The target is L-rhamnose mutarotase from Alphaproteobacteria.

Target sequence: MSRTIRRCFAVDLHDDPDQIARYRAWHRSGGPPAAVTAAIRADDVRELEIWLVCDRLFMILEQGDGYDAEAKAARDAANPDVQAWDALMRTFQKPLPFAPDRTWVEMEQIYALSEQPSSEGETSLADGDQPRA

Starting nanobody, numbered sequentially along the chain: QVQLQESGGGLVQPGGSLRLSCAASGFTGVLSFESWVRQAPGEGREWVSSITLDGSYTWYADSVKGRFTIARDNVKNTLYLLMDSLKSDDTAVYYCAKLVNGEDSPSRIYWGQGTQVTVSS

Co-folded model of the target and the binder:
């Protein structure tokens, strides 16, 4: 498989049970219009997941090598179906307090297990004069 | 067949008022959101206002809050935008959009043809 890049984003919903329920209904299978889903796939997005807890959203985006953020922005601006969908989403989404001018804010990865030292390799280097049993 | 038709645009002086209408036909009761979106010359589309089908929730872009009112007549299946205190910055083609959640079928977005609003300088 082609290599993918994972990016994570956060935004909130307005804290209104009715609006949160409507947001969930719009994201059921077949909930987003087909033209919106097709636009996402055309951007070489390999997976897009949205997770919800209370009024908080977390999005995981997996993009392929063909993903080009500038080209995506241009296609979206010219696509009336995407523009209508984005307009609807903005009625639900509450900008994070520290980023009042944005909706989805990209998150920084601060931990990855795969980036932690190998216990086998670390043990070998640390115990250069004491072999393991 | 679902169709949307805007009307009520025109030429108006700064400080004037207009009422836009969007008549919907061929639509049957499903979960939906209705919006007004505008496009000024040479610019992308800008969301203006949205309303729930039952009229219980309304939203406005900051640029129009206090000046524009969105409303709906469920008997006539007609969406309205009452625009007061119009400014030259409001000059645009105004479109209505209806996002329809199909439950058992794919959701769709329907657009009207647009109506021109021109606020004279």

Every structure and binding effect described here is computed, not measured.

Trp59→Leu changes a binder residue in CDR2 that rests against the target's Gln19 and Thr91. The variant is predicted to perform better than the starting nanobody and becomes the working design. Leu59 lies against target Arg90, while binder Thr52 and Tyr57 take up contact with Thr91, and Tyr57 loses its hydrogen bond to target Asp16. The smaller side chain may let CDR2 settle closer to this helix.

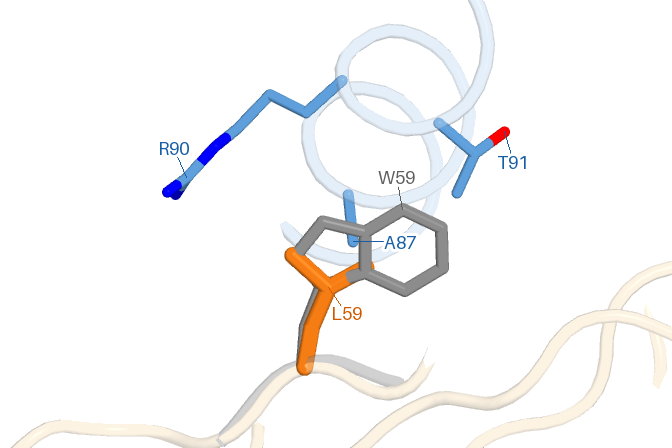
Trp59→Leu beside target Ala87, Arg90 and Thr91, with the old binder overlaid on the new pose (old side chain gray, new orange, target blue). The close-ups each come from a single predicted structure, whose polar contacts are dashed; the description keeps to bonds found in a majority of the models.

Phe33→Tyr, Leu59→Tyr and Glu103→Ser come together. Phe33 in CDR1 covers target Ala87, Leu88 and Thr91, Leu59 meets target Arg90, and Glu103 grazes target Arg28. Predicted binding is weaker, so the working design stays. Tyr33 adds a hydrogen bond to the Ala87 backbone, Tyr59 trades Arg90 for Thr91 and a bond to target Gln19, and Ser103 remains peripheral. The new bonds may not repay the cost of burying hydroxyl groups, but no single mutation can be blamed.

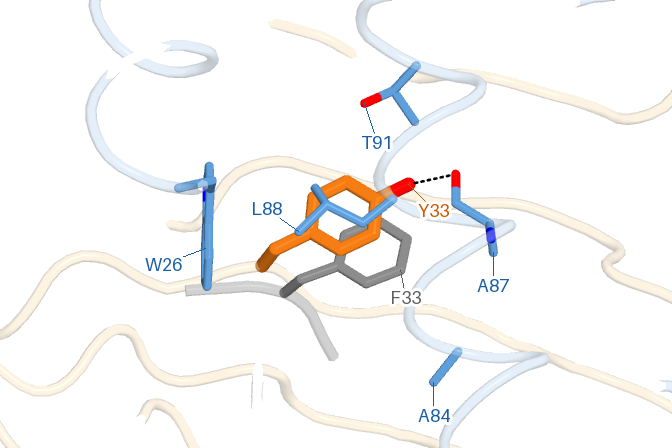
Phe33→Tyr among target Trp26, Ala87, Leu88 and Thr91.

Asp54→Gly removes a CDR2 side chain that only brushes target Arg22. The binder is expected to grip more loosely than the working design, and the mutation is dropped. Gly54 has no lasting contact. Lost long-range attraction to the arginine, or a floppier loop, could be responsible.

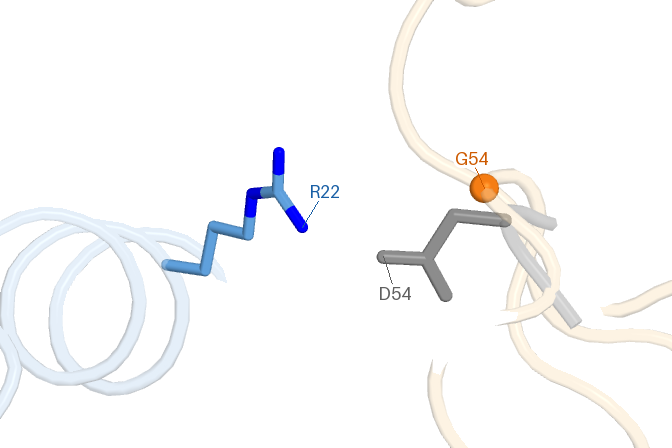
Asp54→Gly near target Arg22.

Ser32→Arg, Ser50→Asp and Ser105→Asn replace serines that, respectively, skim target Trp26, skim target Ala87 and make a backbone hydrogen bond to target Arg28. Modelled binding is severely impaired relative to the working design, and none is kept. The variant cannot be placed reliably on the target, so contacts offer no explanation, though new charges beside a nonpolar surface are a plausible cause.

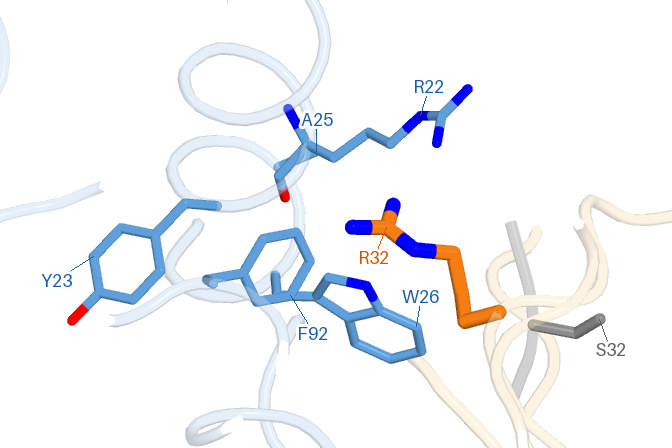
Ser32→Arg overlaid on the earlier pose, near target Arg22, Tyr23, Trp26 and Phe92.

Leu99→Phe alters a CDR3 residue nestled among target Trp26, Pro33, Trp85 and Leu88. The prediction is an inferior binder, so leucine stays. Phe99 reaches target Ala84 but leaves Trp26 and Leu88, and binder Phe33 and Trp111 part from target Thr91 and Pro80, respectively. The rigid ring probably fits this hydrophobic patch less well.

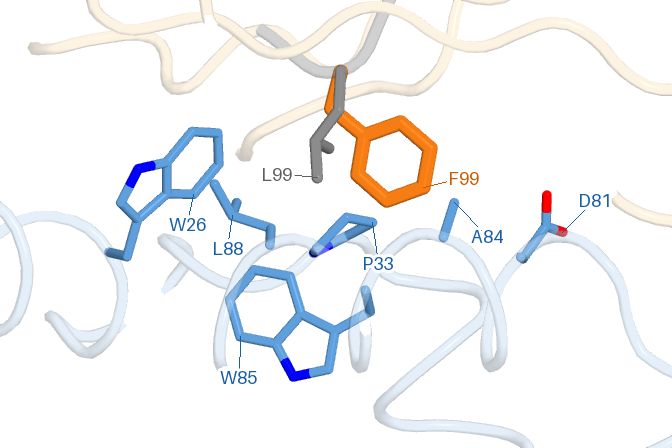
Leu99→Phe among target Trp26, Pro33, Ala84, Trp85 and Leu88.

Leu31→Asp replaces a CDR1 residue leaning on target Arg22 and Trp26. Computed recognition of the target is better, and the mutation joins the working design. Asp31 forms a salt bridge with Arg22 and a hydrogen bond to Trp26 while still lying against it. A carboxylate appears to suit these hydrogen-bond donors, outweighing a bond lost between binder Ser107 and target Gly30.

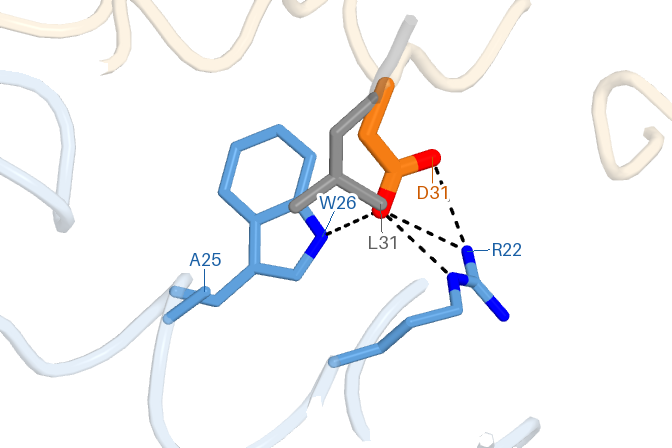
Leu31→Asp beside target Arg22, Ala25 and Trp26.

Pro106→Leu changes a CDR3 residue in glancing contact with target Gly30. The variant is predicted to perform on par with the working design and is not adopted. Leu106 is just as marginal, which suggests that this side chain has little to engage.

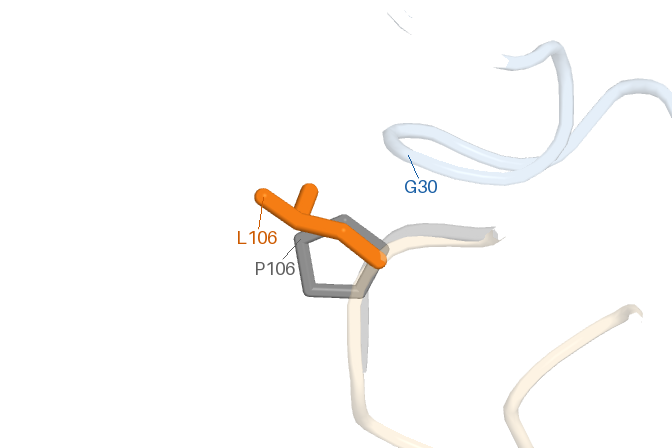
Pro106→Leu near target Gly30.

Phe33→Gly removes the ring covering target Ala87, Leu88 and Thr91. Predicted binding is much weaker, and the working design stands. Gly33 only grazes target Trp26 and Leu88, and contacts shift across CDR2 and CDR3. Losing the ring likely leaves a gap over the helix that new hydrogen bonds elsewhere cannot offset.

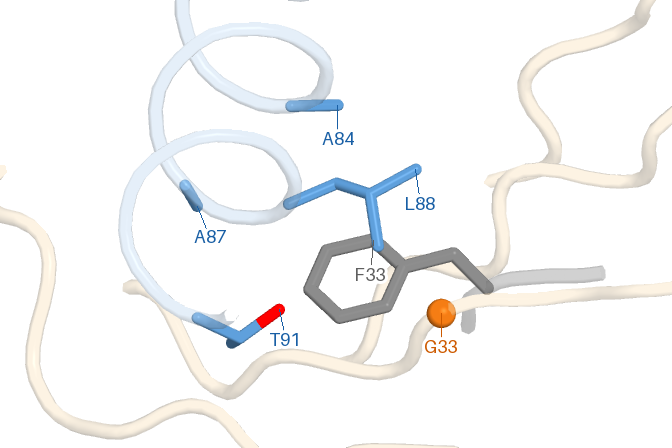
Phe33→Gly facing target Ala84, Ala87, Leu88 and Thr91.

Asn101→Pro replaces a CDR3 residue that touches target Trp26 and hydrogen-bonds to target Arg28 and the Ala25 backbone. The expected grip is far looser, so the mutation is discarded. Pro101 retains only the Trp26 contact, and binder Asp31 loses its hold on that tryptophan. Proline's constrained backbone may distort the loop and disturb neighboring contacts.

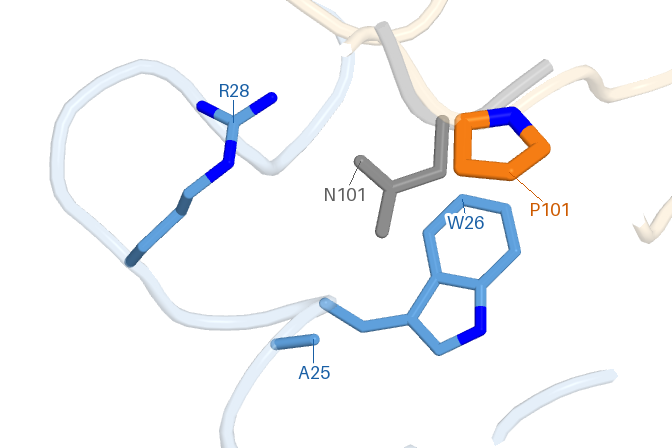
Asn101→Pro beside target Ala25, Trp26 and Arg28.

Asp31→Phe exchanges the carboxylate bonded to target Arg22 and Trp26 for an aromatic ring. Modelled binding is greatly impaired relative to the working design, which keeps aspartate. Phe31 finds no stable partner. Since leucine also trails aspartate here, the site seems to reward polar pairing over hydrophobic bulk.

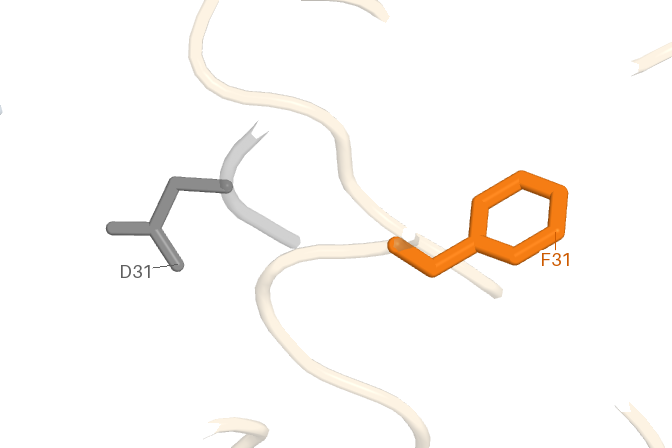
Asp31→Phe, with the old binder overlaid on the new pose and no target residue close enough to draw.

Tyr57→Thr shortens a CDR2 residue that hydrogen-bonds to target His14 and rests on target Thr91. The prediction is an equivalent binder, and tyrosine stays. Thr57 keeps only the Thr91 contact, so the His14 bond probably contributes little.

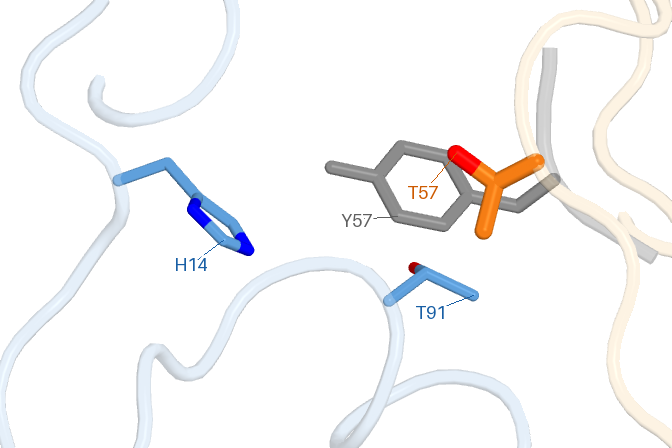
Tyr57→Thr with target His14 and Thr91.

Phe33→Leu, Ser105→Glu and Ile109→Leu come together. Phe33 covers target Ala87, Leu88 and Thr91, the Ser105 backbone bonds to target Arg28, and Ile109 in CDR3 touches target Pro33 and Asp81. Computed recognition is better, and all three enter the working design. Leu33 keeps Ala87 and Leu88, Glu105 keeps the backbone bond, and Leu109 lies along target Pro80, Asp81 and Ala84. Binder Leu99 also gains Ala84. A closer fit to the helix or added negative charge near Arg28 could help, but their contributions cannot be separated.

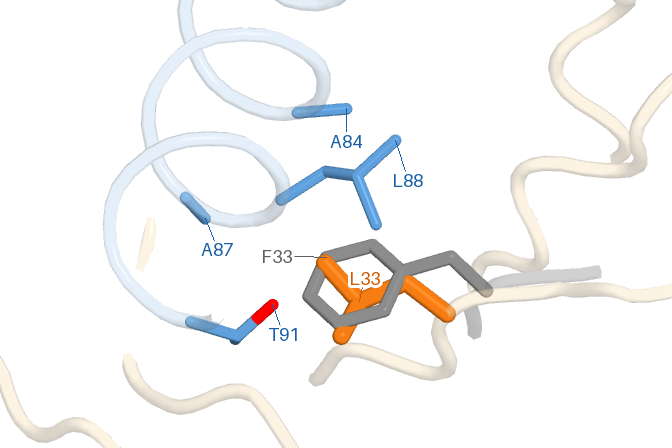
Phe33→Leu facing target Ala84, Ala87, Leu88 and Thr91.

Leu99→Asn, Asn101→Val and Glu105→Asp all fall in CDR3. Leu99 sits among target Trp26, Ala84, Trp85 and Leu88, Asn101 touches Trp26, and both Asn101 and Glu105 bond to target Arg28. Predicted binding is much weaker, and the variant is dropped. No dependable arrangement of the complex emerges. A polar amide in the hydrophobic patch is a reasonable suspect, though it is not tested alone.

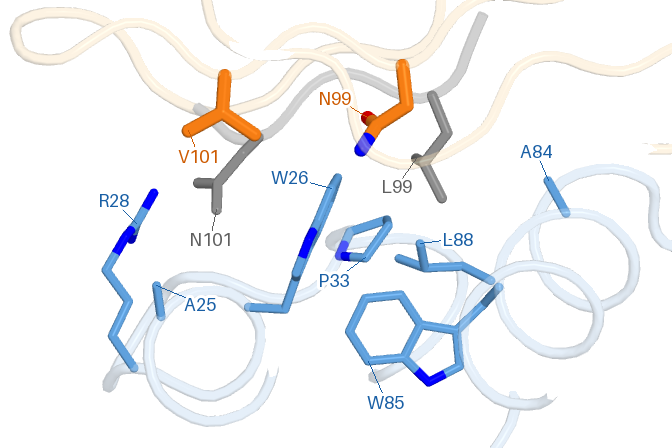
Leu99→Asn and Asn101→Val overlaid on the earlier pose, near target Trp26, Arg28, Trp85 and Leu88.

Leu33→Trp enlarges the side chain on target Ala87 and Leu88. The binder is expected to grip far more loosely than the working design, so leucine stays. Trp33 adds contact with target Thr91 and a bond to the target's Ala84 backbone, but binder Leu99 loses Ala84 and Leu88, and binder Leu59 loses target Arg90. The large indole seems to pry its neighbors off the helix.

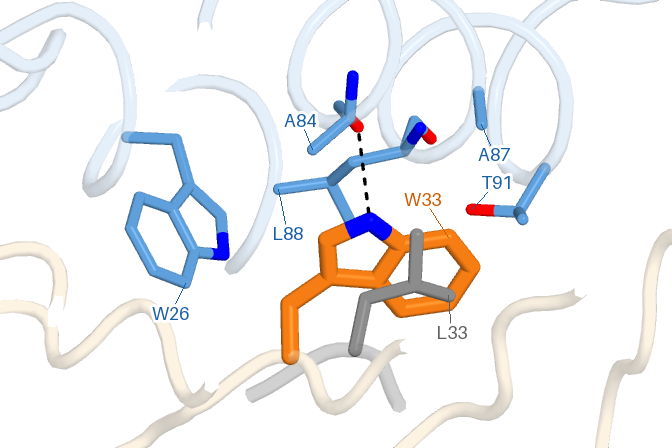
Leu33→Trp among target Trp26, Ala84, Ala87, Leu88 and Thr91.

Asn101→Leu replaces the amide that touches target Trp26 and bonds to target Arg28. Modelled binding is essentially unchanged, and the mutation is not carried forward. Leu101 lies against target Ala25 and Trp26, while the backbone of binder Gly102 picks up Arg28. This apparent compensation suggests that proline's earlier penalty involves more than losing the amide.

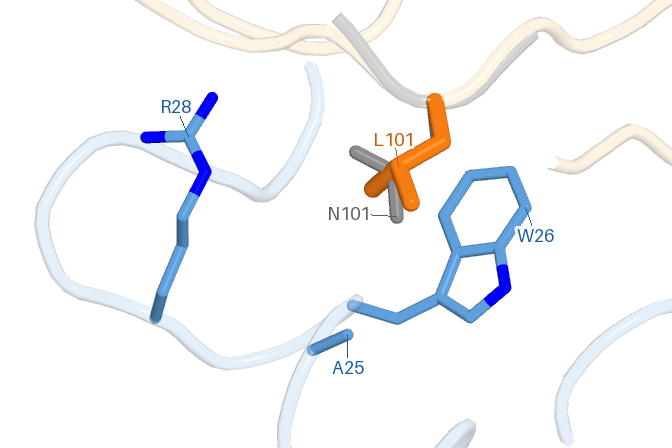
Asn101→Leu beside target Ala25, Trp26 and Arg28.

Thr58→Lys changes a CDR2 residue with no persistent target contact. The prediction is an equivalent binder, and the working design stands. Lys58 also stays clear of the target, which probably explains the indifference.

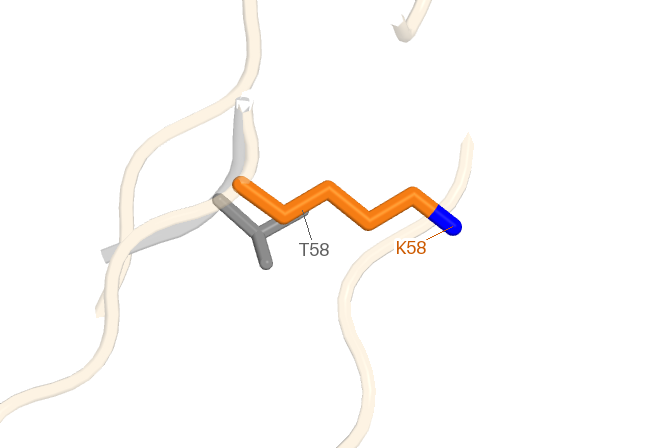
Thr58→Lys, with no target residue close enough to draw.

Leu109→Asn replaces the side chain lying along target Pro80, Asp81 and Ala84. Computed recognition is poorer, so leucine stays. Asn109 hydrogen-bonds to Asp81 but gives up the packing, and binder Leu99 loses Ala84. Nonpolar coverage appears to be worth more here than the new bond.

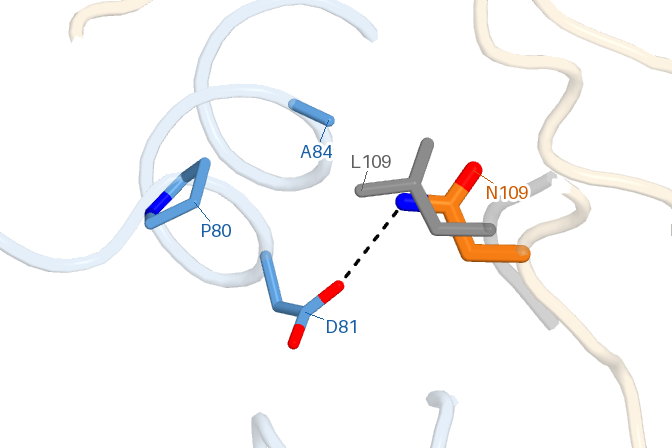
Leu109→Asn beside target Pro80, Asp81 and Ala84.

The best design overall carries Leu31→Asp, Phe33→Leu, Trp59→Leu, Ser105→Glu and Ile109→Leu. It is predicted to bind far better than the starting nanobody, with a confidently modelled interface.

Final sequence: QVQLQESGGGLVQPGGSLRLSCAASGFTGVDSLESWVRQAPGEGREWVSSITLDGSYTLYADSVKGRFTIARDNVKNTLYLLMDSLKSDDTAVYYCAKLVNGEDEPSRLYWGQGTQVTVSS

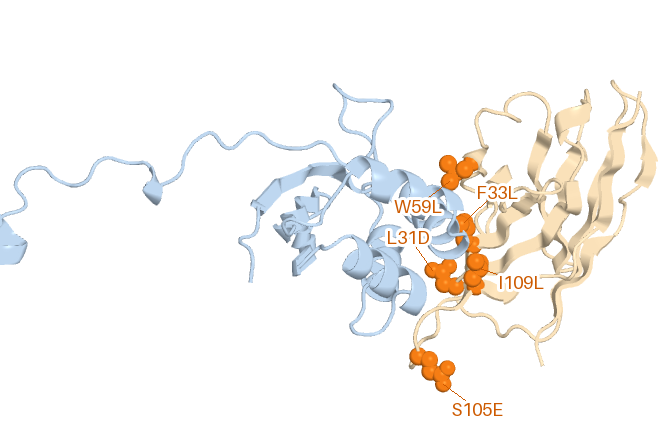
The final complex, with the target pale blue, the binder pale orange and the mutated side chains as orange spheres.

Against this target, the predictions favor medium-sized hydrophobic side chains along the target helix from Pro80 to Thr91. Binder Leu33, Leu59, Leu99 and Leu109 supply them, supported by framework Trp47 and Trp111, although the gain with Leu33 is seen only in combination. Beside that patch, they favor aspartate at binder position 31, paired with target Arg22 and Trp26. CDR3 adds backbone hydrogen bonds from Glu103 and Glu105 to target Arg28, and from Ser107 to target Gly31. Binder Asp54 is worth keeping, while positions 57, 58 and 106 tolerate the substitutions tried, and 101 accepts leucine.

In the binder, the predictions disfavor glycine or tryptophan at 33, phenylalanine at 99, hydrophobic residues at 31, proline at 101 and asparagine at 109. Where a new hydrogen bond comes at the expense of packing on the helix, they generally favor keeping the packing.